The target is a bacterial excinuclease ABC C subunit domain protein.

Target sequence: MAYIVYILSNRKRGTLYVGLTRDLRRRVWEHKEGLSSFTRRYGVHRLVYYEVHEDANAALQREQQLKRWRRSWKVELIEQSNPEWEDLFSSLA

Starting minibinder, 88 residues: MKKYSAEELKAMIRQLIAYAKQLVLSGEATEEEMEQIFAQLADLQLQLGDADDDGDSYFEAEKAVEFGINYDLHGGLSEEFIELVRNQ

This is the structural model for those sequences.
Amino acid sequence: MAYIVYILSNRKRGTLYVGLTRDLRRRVWEHKEGLSSFTRRYGVHRLVYYEVHEDANAALQREQQLKRWRRSWKVELIEQSNPEWEDLFSSLA
Amino acid sequence: MKKYSAEELKAMIRQLIAYAKQLVLSGEATEEEMEQIFAQLADLQLQLGDADDDGDSYFEAEKAVEFGINYDLHGGLSEEFIELVRNQ
């Protein structure tokens, strides 16, 4: 079973959100369809990074690590694979 | 028109989040109050983005986003959301 650690943003080099899910496509869709909330108003729903783990404990530890990281380190991580901060949602199968 | 410093905006965001959590835990929060609080948080975060030139002060904005996302994902003022707030 896959466990996915992901990062959302509202724009290139914008505000970041780190999350963990077992169903990335559904979870990101839920973020984009936010009904009446802060998330929809603020727009943090662009999928800019994700990584797959086969072990739940490893994924949880990684999520906690990324949440503790300095912003500049998260920005660097994103830009290694996604320098333009494109929304990866459309490329998910 | 008064402009606030980045440090003032960070303090205001922290205080507003703390107030909102207290309101939730006391059982006194309404969905209308939460929507008003989230509107205020969004405005403060936009102002903080304009005031901060190095990006290291995004911590408060990310905490506000996390609070708002948890509210959405757990169905608003549900028992799940209240319990999540209680355990933080």

All structures and binding outcomes here were computed, not measured.

## Candidate 1

The Gln45→Ile and Tyr58→Asp substitutions were predicted to leave the binder less able to bind. In the starting design, binder Gln45 on helix 2 lay against target Phe38 and Tyr42, and Tyr58 on helix 3 against target Thr15 and Arg71. Losing the aromatic ring may have hurt, but the variant could not be placed reliably on the target. The start remained the baseline.

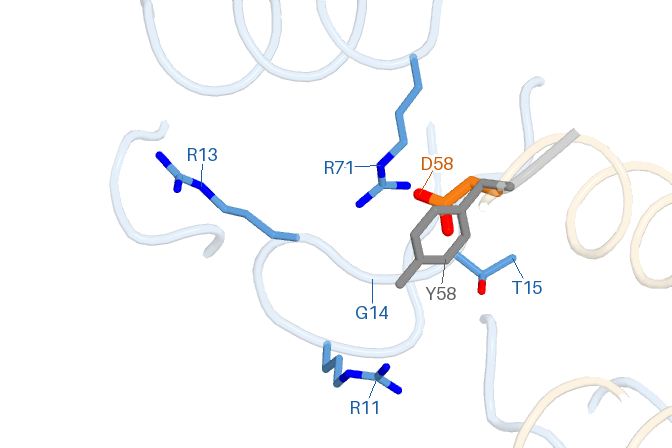
Tyr58→Asp overlaid on the baseline pose near target Thr15 and Arg71, with the old side chain gray, the new one orange and target residues blue. Dashes in these pictures mark polar contacts in a single prediction; the text goes by what most predictions agree on, which may be fewer bonds.

## Candidate 2

Versus the baseline, Tyr58→Asp with Asp72→Glu was predicted to bind worse. Binder Asp72, on helix 3, had hydrogen-bonded to target Thr39. Glutamate carries the same charge one carbon farther out, which could spoil that geometry, though there was no dependable model to check.

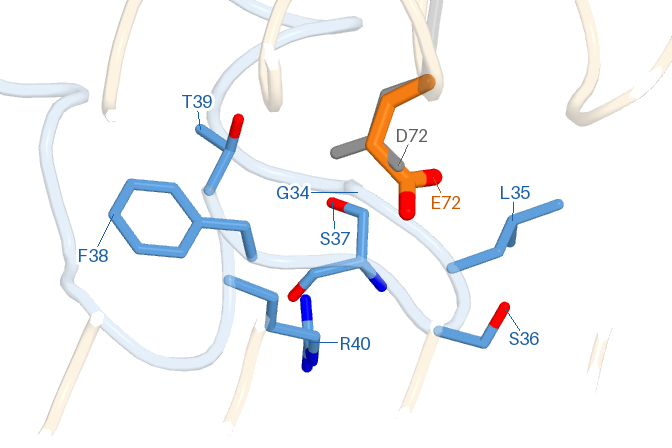
Asp72→Glu overlaid on the baseline pose near target Leu35, Ser36 and Thr39.

## Candidate 3

Asp56→Glu with Asp72→Glu likely disfavored complex formation, according to the prediction. Again, no trustworthy binding mode emerged. Both substitutions preserved charge, and binder Asp56 had no consistent target partner, so I would suspect the extra length at position 72.

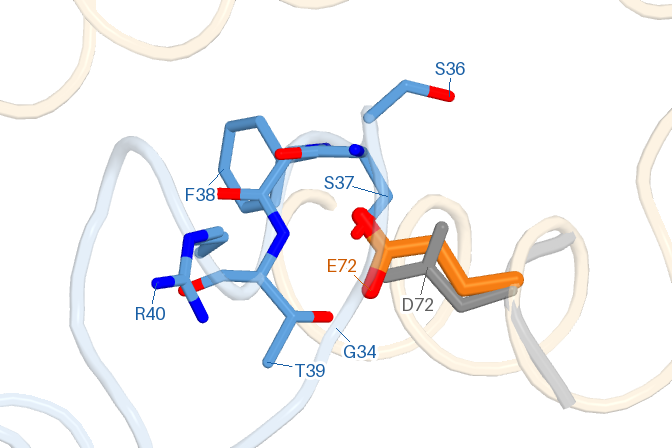
Asp72→Glu superimposed on the baseline pose beside target Ser36, Thr39 and Arg40.

## Candidate 4

Gln45→Val and Leu46→Glu were expected to leave the binder better able to bind. On helix 2, Val45 kept glutamine's contacts with target Phe38 and Tyr42, while Glu46 traded leucine's contact with Tyr42 for a salt bridge to target Arg41. A nonpolar side chain beside aromatic rings and an acid beside arginine are both sensible matches, and either could have helped. This became the baseline.

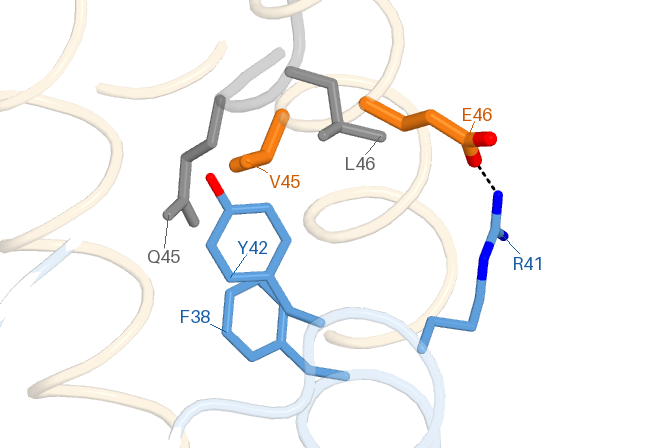
Gln45→Val and Leu46→Glu with target Phe38, Arg41 and Tyr42.

## Candidate 5

Against the new baseline, Glu35→Lys with Gly68→Lys was computed to bind worse. Binder Glu35, on helix 2, had touched target Ser36 and hydrogen-bonded to the side chain and backbone of Ser37. Lysine, whose side chain cannot accept hydrogen bonds, found no lasting partner. On helix 3, Lys68 reached target Phe38 where glycine had only grazed Thr39, but binder Val45 lost contact with that ring. Either disruption could account for the result.

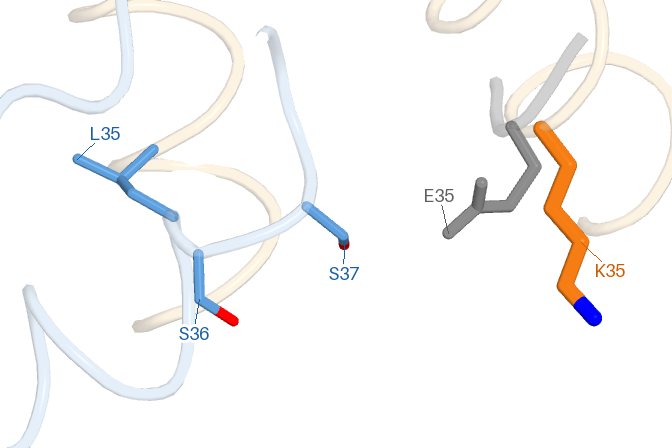
Glu35→Lys beside target Leu35, Ser36 and Ser37.

## Candidate 6

Gly49→Glu with Gly55→Glu was predicted to favor complex formation strongly. Neither glycine had engaged the target steadily. Glu49, on helix 2, formed a salt bridge with target Arg11 and hydrogen bonds with Asn10 and Tyr42. Glu55, on helix 3, rested against target Arg71 and hydrogen-bonded to its backbone.

The acids plausibly suited these arginine-bearing patches, and replacing glycine also tends to stabilize a helix. Their separate contributions were not isolated, and both were carried forward in the baseline.

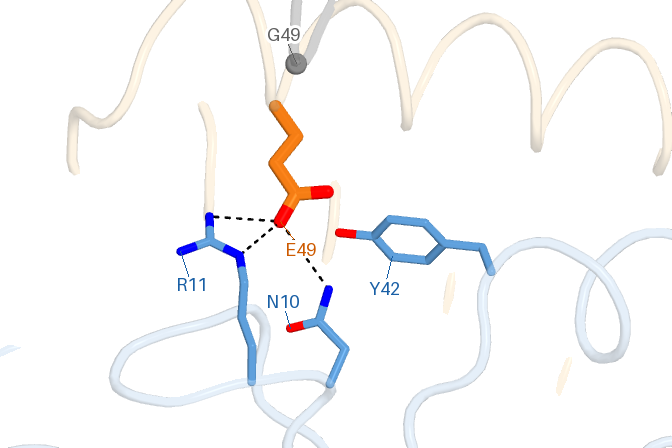
Gly49→Glu with target Asn10, Arg11 and Tyr42.

## Candidate 7

Glu49→Ala and Asp72→Val were modelled as leaving the binder far less able to bind. Alanine gave up all of Glu49's contacts. In this baseline, binder Asp72 hydrogen-bonded to the backbone of target Leu35 and Ser36 and to the side chains of Ser36 and Thr39, whereas valine merely touched Thr39. Stripping polar contacts at both sites probably explains the large drop.

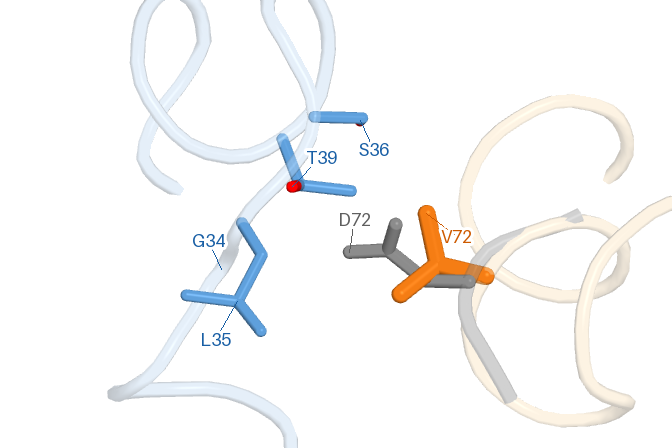
Asp72→Val beside target Leu35, Ser36 and Thr39.

## Candidate 8

Compared with the baseline, Phe38→Asp with Asp53→Glu was predicted to bind far worse. The binder's Phe38, on helix 2, had leaned on the target's own Phe38. Aspartate kept a contact there and added a hydrogen bond to target Ser37, while Glu53, in a binder loop, turned a glancing contact with target Arg11 into a salt bridge. Those gains do not explain the outcome, although binder Glu35 did lose its hydrogen bonds to Ser37.

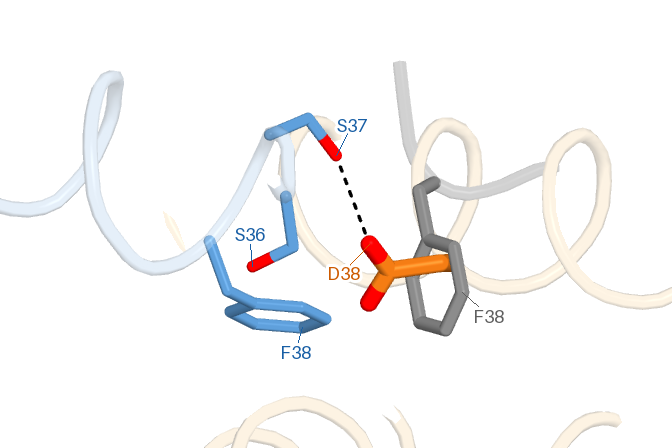
Binder Phe38→Asp with target Ser36, Ser37 and Phe38.

## Candidate 9

Glu49→Tyr with Tyr58→Leu was expected to disfavor complex formation heavily. Binder Tyr49 hydrogen-bonded to target Thr15 but lost glutamate's links to Asn10, Arg11 and Tyr42. Binder Tyr58 had hydrogen-bonded to target Arg11 and the Arg13 backbone while covering Gly14, Thr15 and Arg71, which leucine only brushed. The lost charge and the lost phenol ring may both have mattered.

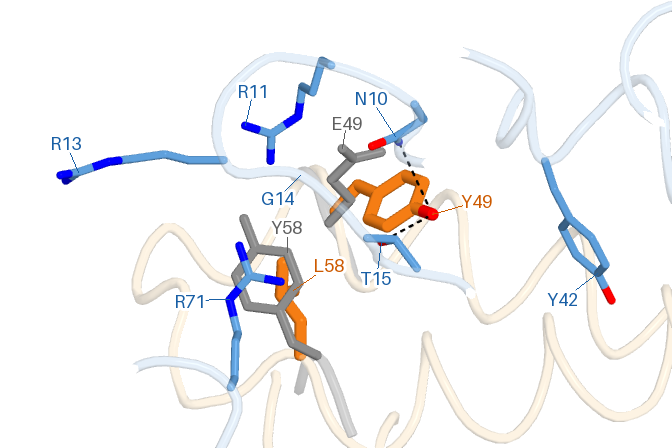
Glu49→Tyr and Tyr58→Leu with target Arg11, Thr15, Tyr42 and Arg71.

## Candidate 10

Ala64→Ile and Ile69→Val were predicted to leave the binder much less able to bind. Both helix 3 positions kept their partners: target Phe38 for position 64, and Tyr17 and His31 for position 69. However, binder Leu41 came off target Phe38, and Glu49 lost its hydrogen bond to target Asn10. Extra bulk at 64 may have nudged helix 2, though the direct contacts reveal little.

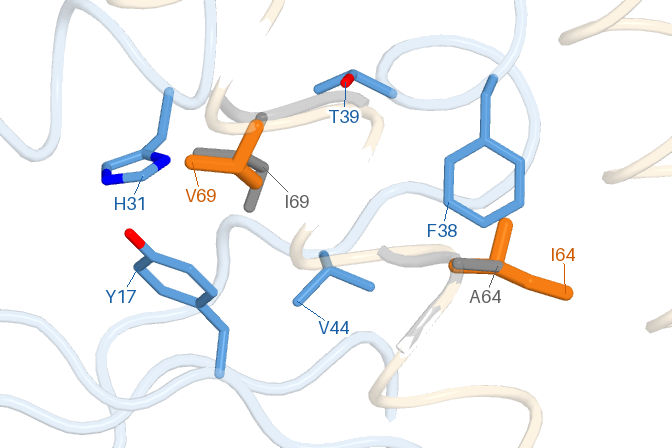
Ile69→Val and Ala64→Ile with target Tyr17, His31 and Phe38.

## Candidate 11

Versus the baseline, Ala42→Met with Val65→Ala was computed to bind far worse. Binder Val65, on helix 3, had nestled among target Tyr17, Phe38, Tyr42 and Val44, but alanine reached only Tyr42. On helix 2, Met42 kept alanine's contacts with target Phe38 and Arg41 and added Tyr42. An underfilled hydrophobic pocket at 65 is the simplest reading, though crowding by methionine is also possible.

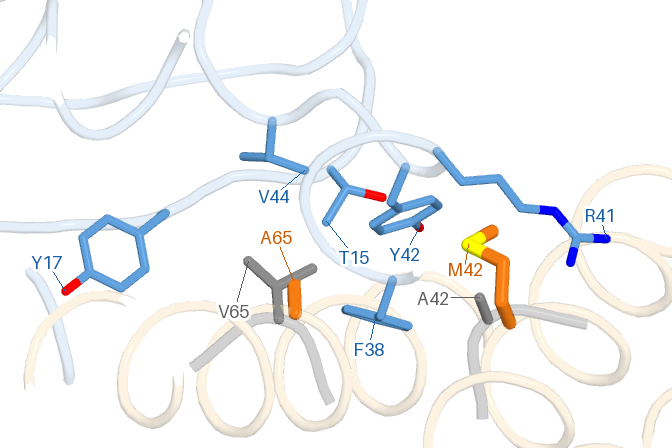
Val65→Ala and Ala42→Met among target Tyr17, Phe38, Tyr42 and Val44.

## Candidate 12

Tyr58→Asn with Ala61→His strongly disfavored complex formation in the prediction. Binder Asn58 retained only the contact with target Arg71, giving up tyrosine's hold on the loop from Arg11 to Thr15. One turn along helix 3, His61 pressed against target Thr15, which alanine had scarcely reached, but it apparently could not stand in for the tyrosine.

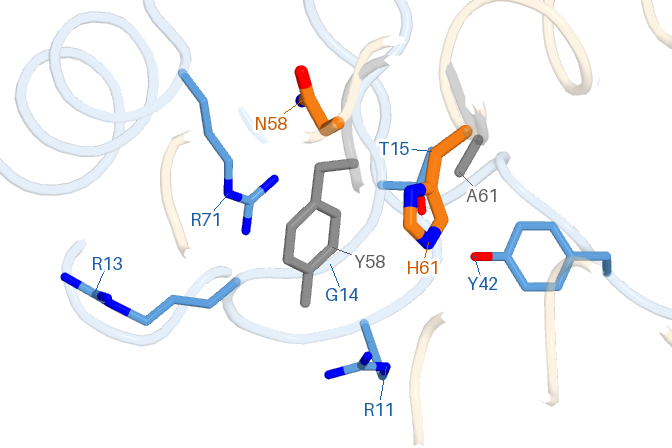
Tyr58→Asn and Ala61→His near target Arg11, Thr15 and Arg71.

## Candidate 13

Phe38→Gln and Asp72→Asn were expected to leave the binder less able to bind. Binder Gln38 still met target Phe38. Asn72 preserved the hydrogen bonds to the backbone of target Leu35 and Ser36 but lost those to the Ser36 and Thr39 side chains, suggesting that a neutral amide only partly replaces the carboxylate. Binder Glu46 also lost its salt bridge to target Arg41.

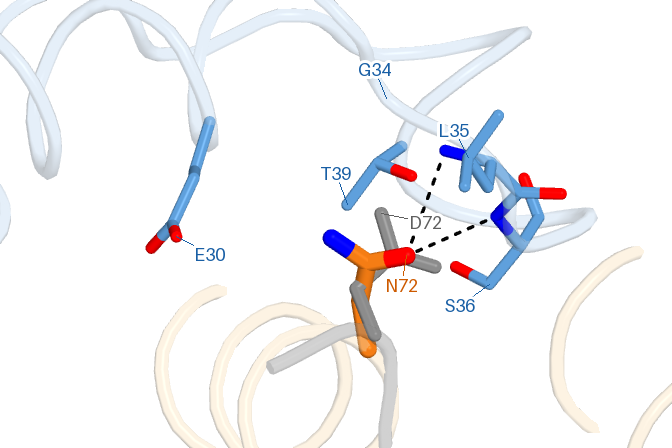
Asp72→Asn with target Leu35, Ser36 and Thr39.

## Candidate 14

Relative to the baseline, Ala39→Glu with Tyr58→Asp was predicted to bind far worse. On helix 2, Glu39 made a salt bridge to target Arg41, but alanine's backbone hydrogen bonds to Ser37 and Arg41 disappeared. Binder Asp58 paired with target Arg71 and let go of the Arg11 to Thr15 loop. The new charge pairs seemingly did not repay those losses.

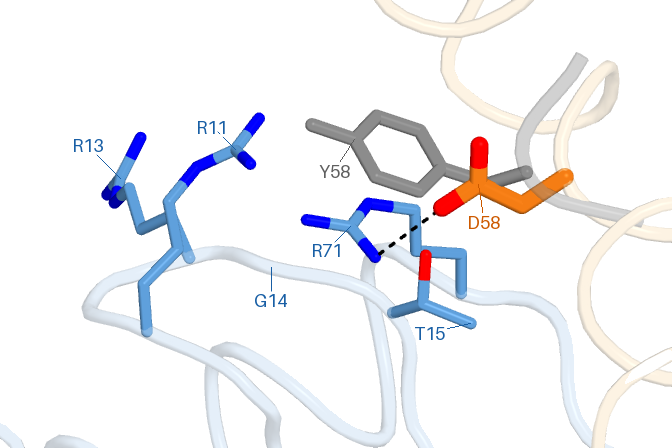
Tyr58→Asp with target Arg11, Arg13, Thr15 and Arg71.

## Candidate 15

Glu49→Thr with Val65→Ile was computed to disfavor complex formation sharply. Binder Thr49 kept a hydrogen bond to target Tyr42 but, being short and neutral, lost Asn10 and Arg11. Binder Ile65 held target Phe38 and Val44 and gained Thr15 while losing Tyr17 and Tyr42. The pocket may fit valine closely, although the losses at 49 could be explanation enough.

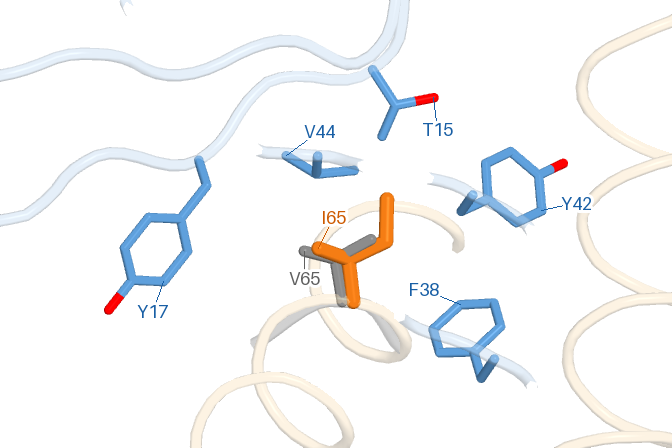
Val65→Ile among target Thr15, Tyr17, Phe38, Tyr42 and Val44.

## Candidate 16

Phe38→Glu and Glu46→Leu were predicted to leave the binder better able to bind. Binder Glu38 lay against target Ser37 as well as Phe38. Leu46, the starting residue, kept the contact with target Tyr42 and gave up the Arg41 salt bridge. The contacts do not clearly explain the gain, but neither that bridge nor an aromatic ring at binder position 38 appeared essential. Both substitutions entered the baseline.

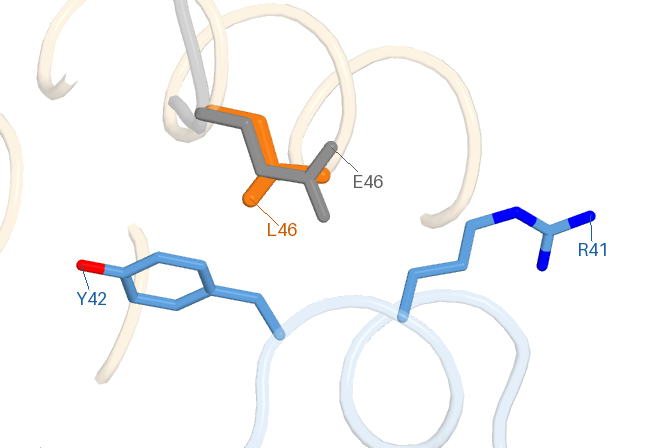
Glu46→Leu beside target Arg41 and Tyr42.

## Candidate 17

Against that baseline, Tyr58→Asp with Ile69→Tyr was expected to bind far worse. The prediction gave no credible arrangement of the complex. Removing binder Tyr58 presumably sacrificed its loop contacts again, and tyrosine may have been too large for Ile69's place against target Tyr17 and His31.

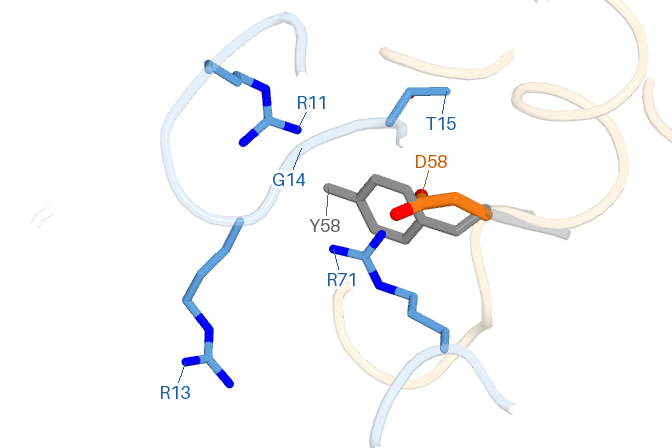
Tyr58→Asp overlaid on the baseline pose near target Arg11, Thr15 and Arg71.

## Candidate 18

Leu46→Val with Ala64→Met was predicted to disfavor complex formation strongly. Binder Val46 still touched target Tyr42 and Met64 still touched target Phe38, yet binder Glu35 lost its hydrogen bonds to target Ser37. As with isoleucine, a larger residue at 64 may have disturbed helix 2, but the shorter side chain at 46 could also be responsible.

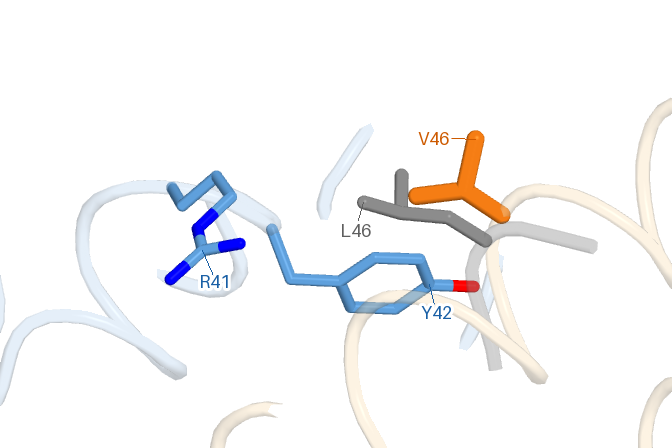
Leu46→Val beside target Arg41 and Tyr42.

## The best design and what the predictions favor

Candidate 16 was the best overall, with a confidently modelled interface and far better predicted binding than the start. It carried Phe38→Glu, Gln45→Val, Gly49→Glu and Gly55→Glu, with position 46 back at leucine.

Final sequence: MKKYSAEELKAMIRQLIAYAKQLVLSGEATEEEMEQIEAQLADLVLQLEDADDDEDSYFEAEKAVEFGINYDLHGGLSEEFIELVRNQ

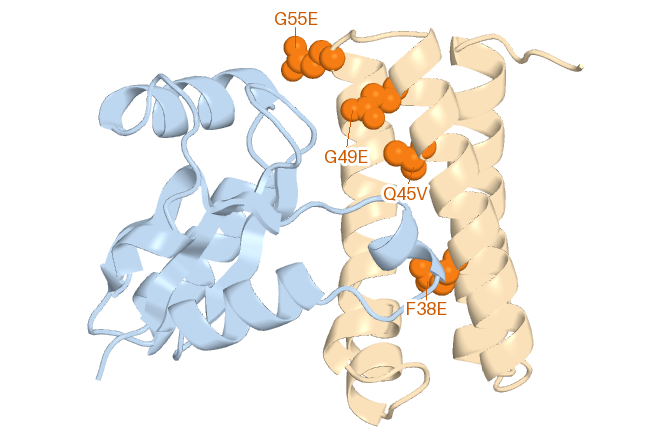
The final complex, with the target pale blue, the binder pale orange and side chains that differ from the start as orange spheres.

The predictions favor a compact nonpolar center: binder Leu41, Ala42, Val45, Leu46, Ala64 and Val65 around target Phe38 and Tyr42, with binder Ile69 against target Tyr17 and His31. Around it, they favor polar side chains of particular reach: Glu49 for target Asn10 and Arg11, Glu55 beside target Arg71, Tyr58 across the target's Arg11 to Thr15 loop, Asp72 for target Leu35 and Thr39, and Glu35 for target Ser37. Binder positions 38 and 46 appear to allow some choice, with glutamate and leucine the preferred pair.

Since substitutions came in pairs, advice on any single position is an inference. On that basis, the predictions argue against replacing binder Tyr58 or Glu49, lengthening or neutralizing Asp72, reversing the charge of Glu35, enlarging Ala64 or resizing Val65. They also discourage adding a salt bridge at the expense of established packing and hydrogen bonds.